# Nanobody substitutions against an Actinomycetes transposase

The target was a transposase from Actinomycetes.

Target sequence: MGQWRGPDGILVEAIILDDRPLLRVTHNIGGRTYLRGYCHNVTELHRHGVDLAELVEDRPLDHPETPGRP

Starting nanobody binder, numbered sequentially: QVQLVESGGGLVQAEGSLRLSCLVSGDISNVIEMGWYRQAPGKQREFVARISLGIFIRYADSVRGRFTISKDNSKKTLYLQMGSLQPEDTAVYYCRLGRRRDYWGQGTQVTVSS

All structures and binding effects described here were computed, and none was measured.

## Trial 1: I32→V/I55→F

Binder I32 in CDR1 lay against target strand residues P21, L22 and L23, and I55 in CDR2 touched target L52. The variant was predicted to bind worse, so the starting sequence remained the working design. No reliable pose emerged. Valine may have been too short or phenylalanine too bulky, but their effects could not be separated.

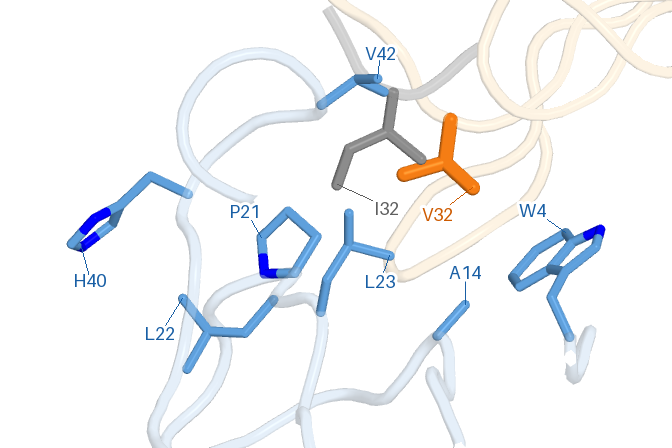
I32→V near target P21, L22 and L23, with the old side chain gray, the new one orange and target residues blue. Only one of the repeated predictions is pictured each time, with dashes for its possible hydrogen bonds; the discussion ignores those that don't recur across predictions.

## Trial 2: R96→L/D102→L

In the binder's CDR3, R96 grazed target P67 and G68, and D102 grazed target G68 and R69. The binder bearing both leucines far outperformed the working design in prediction and replaced it.

The pose shifted, and L102 settled against target I16 and P21, while L96 made no lasting contact. Binder I32 also reached target H40, and binder R101 met target R20 despite their like charges. Covering a nonpolar strand surface with leucine plausibly drove the gain, although neither substitution was tested alone.

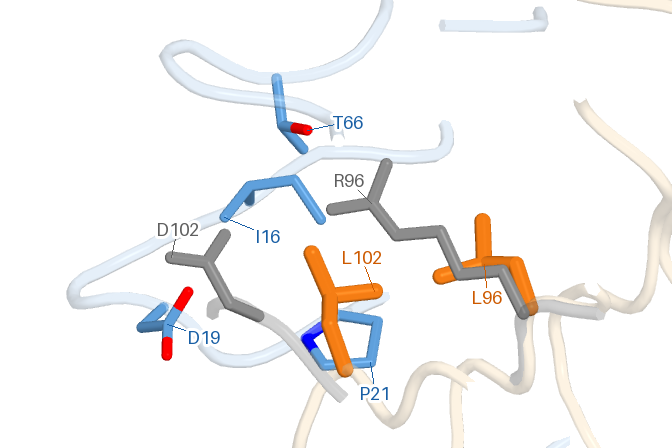
R96→L/D102→L near target I16, D19 and P21, with the old binder laid onto the new pose.

## Trial 3: N30→D/F56→Y

Binder N30 in CDR1 shared a backbone hydrogen bond with target V42 and touched T43, while F56 in CDR2 rested on target W4, L55 and E57. Predicted binding fell sharply, and the pair was discarded. The variant could not be placed with confidence. A new charge beside the target helix, or a hydroxyl in a largely nonpolar contact, may have been costly to bury.

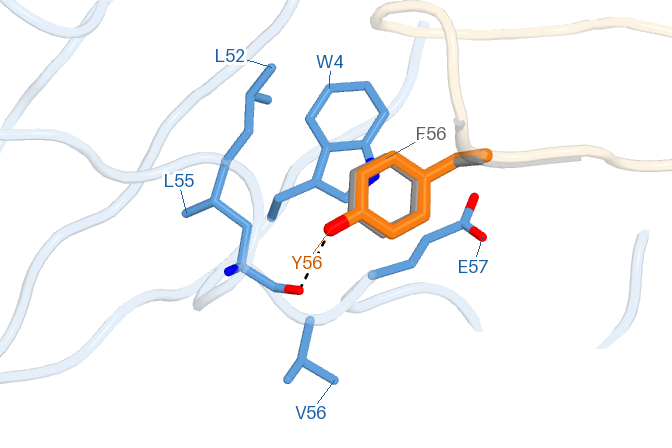
F56→Y beside target W4, L55, V56 and E57.

## Trial 4: G54→E/L102→M

Binder G54 in CDR2 had no stable partner, and L102 covered target I16 and P21. The variant was expected to come out ahead and became the working design.

M102 kept both contacts and added target D19, including a hydrogen bond between their backbones. E54 only brushed target V42, and binder I32 lost a contact with target N41. The flexible methionine may have let CDR3 sit more closely, though a contribution from E54 could not be excluded.

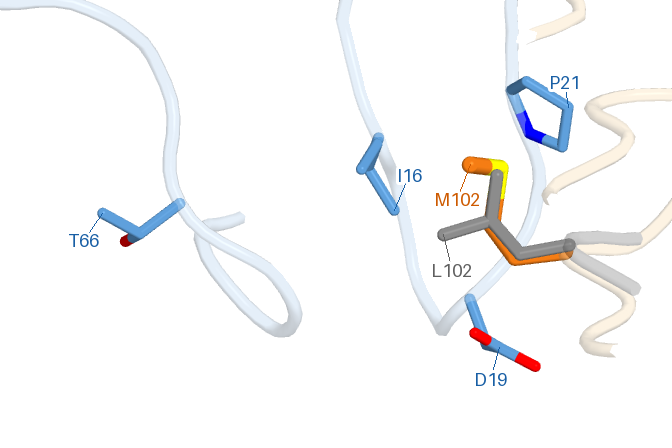
L102→M beside target I16, D19 and P21.

## Trial 5: L96→R/M102→D

These substitutions restored two starting residues. Binder L96 had no steady partner, whereas M102 engaged target I16, D19 and P21. The modelled interface was far worse than that of the working design, which was kept.

Neither restored residue held a target contact. A new salt bridge from binder R50 to target E57 did not compensate, nor did separation of binder R101 from target R20. Aspartate probably suited neither the nonpolar patch nor the nearby acidic target D19.

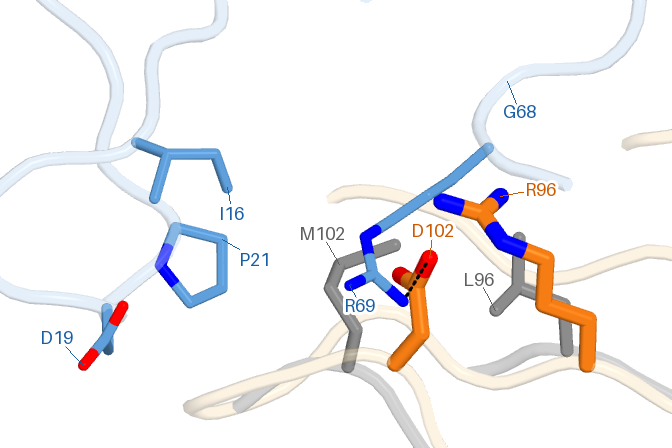
L96→R/M102→D with target I16, D19, P21, G68 and R69.

## Trial 6: N30→Y/V31→I

In CDR1, binder N30 bonded to the target V42 backbone and touched T43, while V31 only skimmed target V42. The change was predicted to hurt binding severely and was dropped. No dependable pose was available to explain this. Larger side chains might have obstructed the close approach that a backbone hydrogen bond requires.

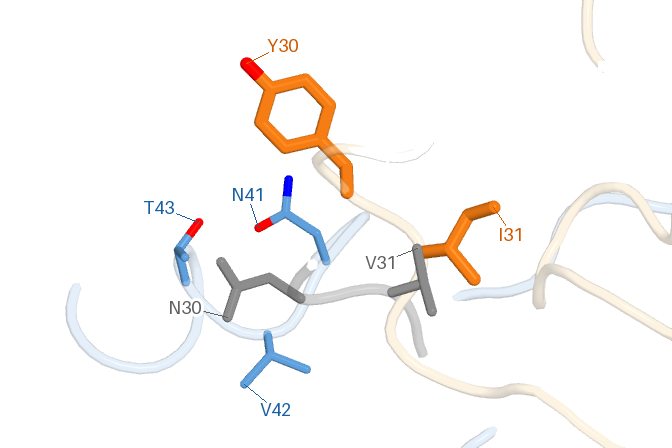
N30→Y/V31→I near target N41, V42 and T43, with the variant laid onto the earlier design's pose.

## Trial 7: L53→Y/G98→T

Binder L53 in CDR2 sat among target W4, L23, V42 and L52, and G98 in CDR3 scarcely reached target P21. For this variant, computed binding was much weaker, and the working design stood. Its placement was uncertain. Tyrosine may have been too large and polar for the hydrophobic pocket, although threonine could also have altered CDR3.

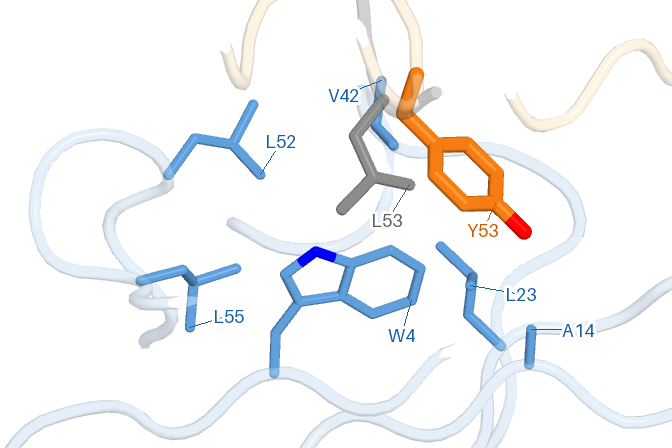
L53→Y among target W4, L23, V42 and L52.

## Trial 8: F56→M/R101→S

Binder F56 contacted target W4, L55 and E57, and R101 in CDR3 lay against the similarly charged target R20. The binder bearing these substitutions fell far short of the working design in prediction and was set aside.

M56 retained target W4 and L55 but lost E57, and S101 only grazed target D19 and P21. Any relief of charge repulsion was apparently outweighed by losing the aromatic ring, the arginine's packing, or both.

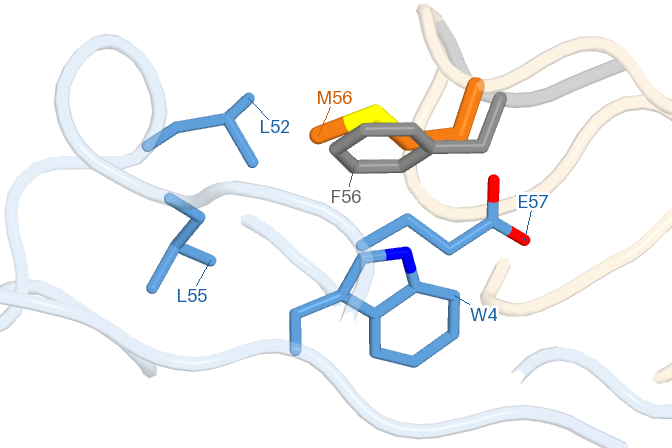
F56→M beside target W4, L52, L55 and E57.

## Trial 9: I32→P/R50→S

Binder I32 contacted target P21, L22, L23 and H40, while R50 in CDR2 formed a salt bridge with target E65. The prediction was a steep drop in binding, and neither substitution was retained. No convincing pose was found. Proline could have distorted CDR1, and serine could not supply the charge for a salt bridge.

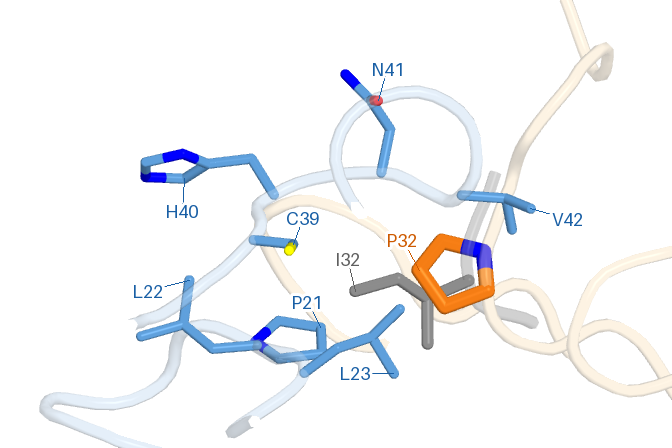
I32→P near target P21, L22, L23 and H40.

## Trial 10: E33→M/G98→F

Binder E33 in CDR1 touched target M1, and G98 made only marginal contact with target P21. The variant came out ahead in the calculation and became the working design.

F98 lay against target I16 and P21, whereas M33 had no persistent partner. Binder R50 gained a salt bridge with target E57, and binder M102 lost its packing and hydrogen bond with target D19. The ring probably covered nonpolar surface that glycine had left open, though its effect was not isolated.

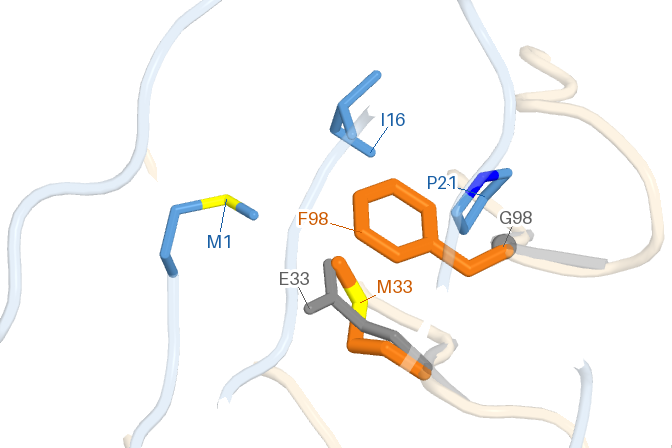
E33→M/G98→F with target M1, I16 and P21.

## Trial 11: I32→V/L53→I

Binder I32 lay along target P21, L22, L23 and H40, and L53 occupied the pocket of target W4, L23, V42 and L52. The predicted interface was much poorer than that of the working design, so the pair was rejected. No trustworthy pose resulted. Both substitutions preserved hydrophobicity, suggesting that length or branching mattered at one or both sites.

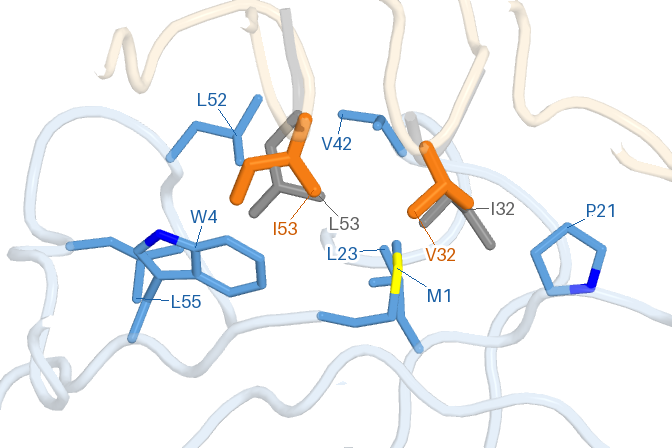
I32→V/L53→I with target W4, P21, L23, V42 and L52.

## Trial 12: R50→Y/F98→V

Binder R50 paired with target E57, and F98 covered target I16 and P21. The change greatly weakened modelled binding and was not carried forward.

In a shifted pose, Y50 hydrogen-bonded to target E57 and the L61 backbone and leaned on L61, while V98 kept only target P21. Other contacts appeared, including a hydrogen bond from binder N30 to target T43, but binder I32 lost target H40 and binder S52 lost target W4. The additions seemingly could not replace the salt bridge and the lost packing.

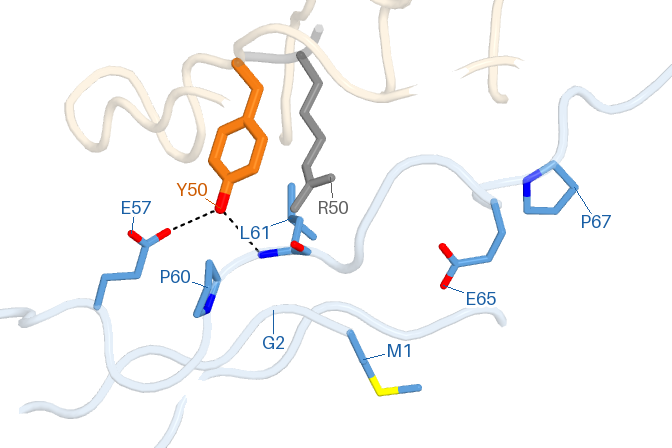
R50→Y near target E57, L61 and E65.

## Trial 13: N30→G/F56→P

Binder N30 met target V42 and T43, and F56 spanned target W4, L55, V56 and E57. This variant was predicted to bind far worse and was discarded. Its pose was unresolved. Glycine may have loosened CDR1, while proline removed the aromatic surface and may have bent CDR2.

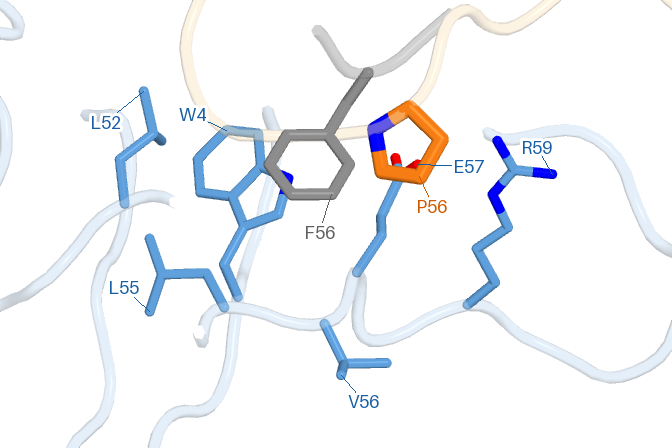
F56→P near target W4, L55, V56 and E57, with the variant laid onto the earlier design's pose.

## Trial 14: L53→H/R58→Y

Binder L53 filled the target's hydrophobic pocket, and R58 in CDR2 touched target E57 and P64, close to the positive target R59. The substituted binder greatly underperformed in prediction, leaving the working design unchanged. New contacts could not be assigned reliably. Burying a polar histidine was a plausible penalty, and the separate effect of Y58 remained unknown.

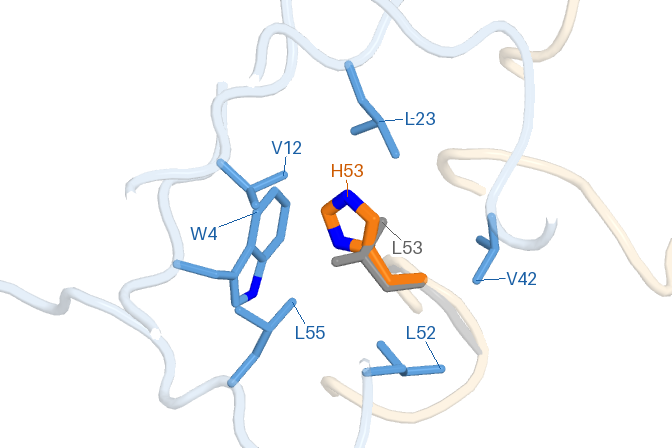
L53→H among target W4, L23, V42 and L52, with the variant laid onto the earlier design's pose.

## Trial 15: S52→G/F98→D

Binder S52 in CDR2 rested against target W4, and F98 against target I16 and P21. Computed binding was down by a wide margin, and the pair was dropped. No well-defined complex emerged. Aspartate was probably a poor match for the nonpolar patch, and glycine removed the side chain beside target W4.

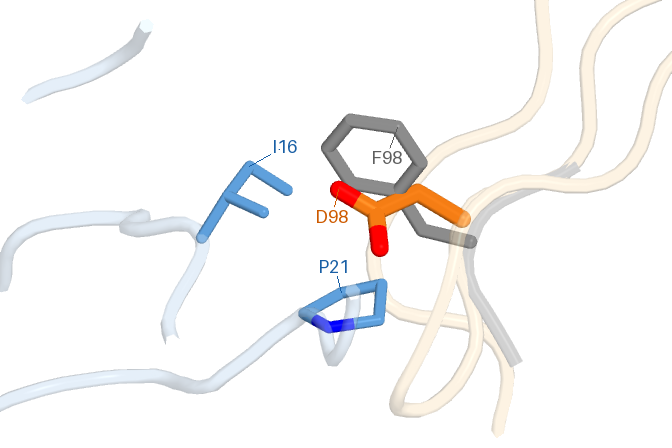
F98→D near target I16 and P21, with the variant laid onto the earlier design's pose.

## Trial 16: R50→H/F56→M

Binder R50 formed the salt bridge with target E57, and F56 contacted target W4, L55, V56 and E57. The variant was expected to finish far behind the working design and was not adopted. Its binding arrangement was uncertain. The shorter, mostly neutral histidine was unlikely to preserve the salt bridge, and methionine lacked phenylalanine's flat face.

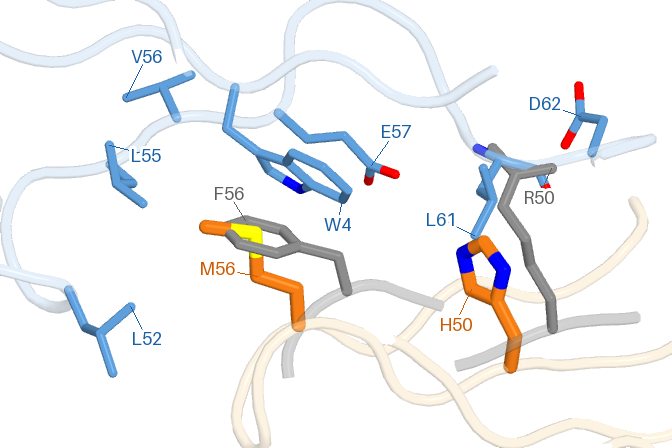
R50→H/F56→M with target W4, L55, V56 and E57.

## Final design: E33→M/G54→E/R96→L/G98→F/D102→M

The best design came from trial 10. It had a confidently modelled interface and was predicted to bind far better than the starting nanobody.

Final sequence: QVQLVESGGGLVQAEGSLRLSCLVSGDISNVIMMGWYRQAPGKQREFVARISLEIFIRYADSVRGRFTISKDNSKKTLYLQMGSLQPEDTAVYYCLLFRRRMYWGQGTQVTVSS

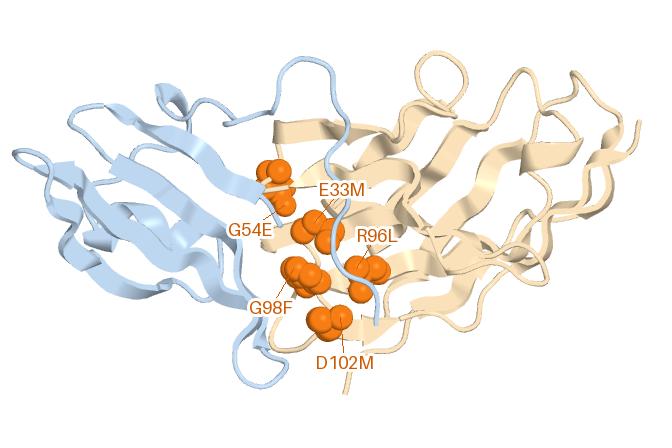
The whole final complex, with the target pale blue, the binder pale orange and side chains that differ from the start as orange spheres.

## What the predictions favored

The predictions favored large hydrophobic side chains in CDR3 facing target I16 and P21: phenylalanine at binder position 98, and methionine or leucine at 102. Binder M33, E54 and L96 accompanied these gains but made little or no contact, so their value remained unclear.

The preferred designs also kept the original nonpolar core, with binder I32 along target P21 to L23, L53 in the pocket of target W4, L23, V42 and L52, and F56 between target W4 and the L55 to E57 loop. Around it, binder N30 bonded to the target V42 backbone, R50 supplied a positive charge for target E57, and S52 and I55 touched target W4 and L52, respectively.

Because substitutions came in pairs, individual preferences were inferred. On that basis, the predictions argued against aspartate at binder positions 98 and 102, polar rings at 53, proline at 32 or 56, and replacing N30 or R50. They favored leaving I32, L53 and F56 intact, since even variants with conservative substitutions there fared worse.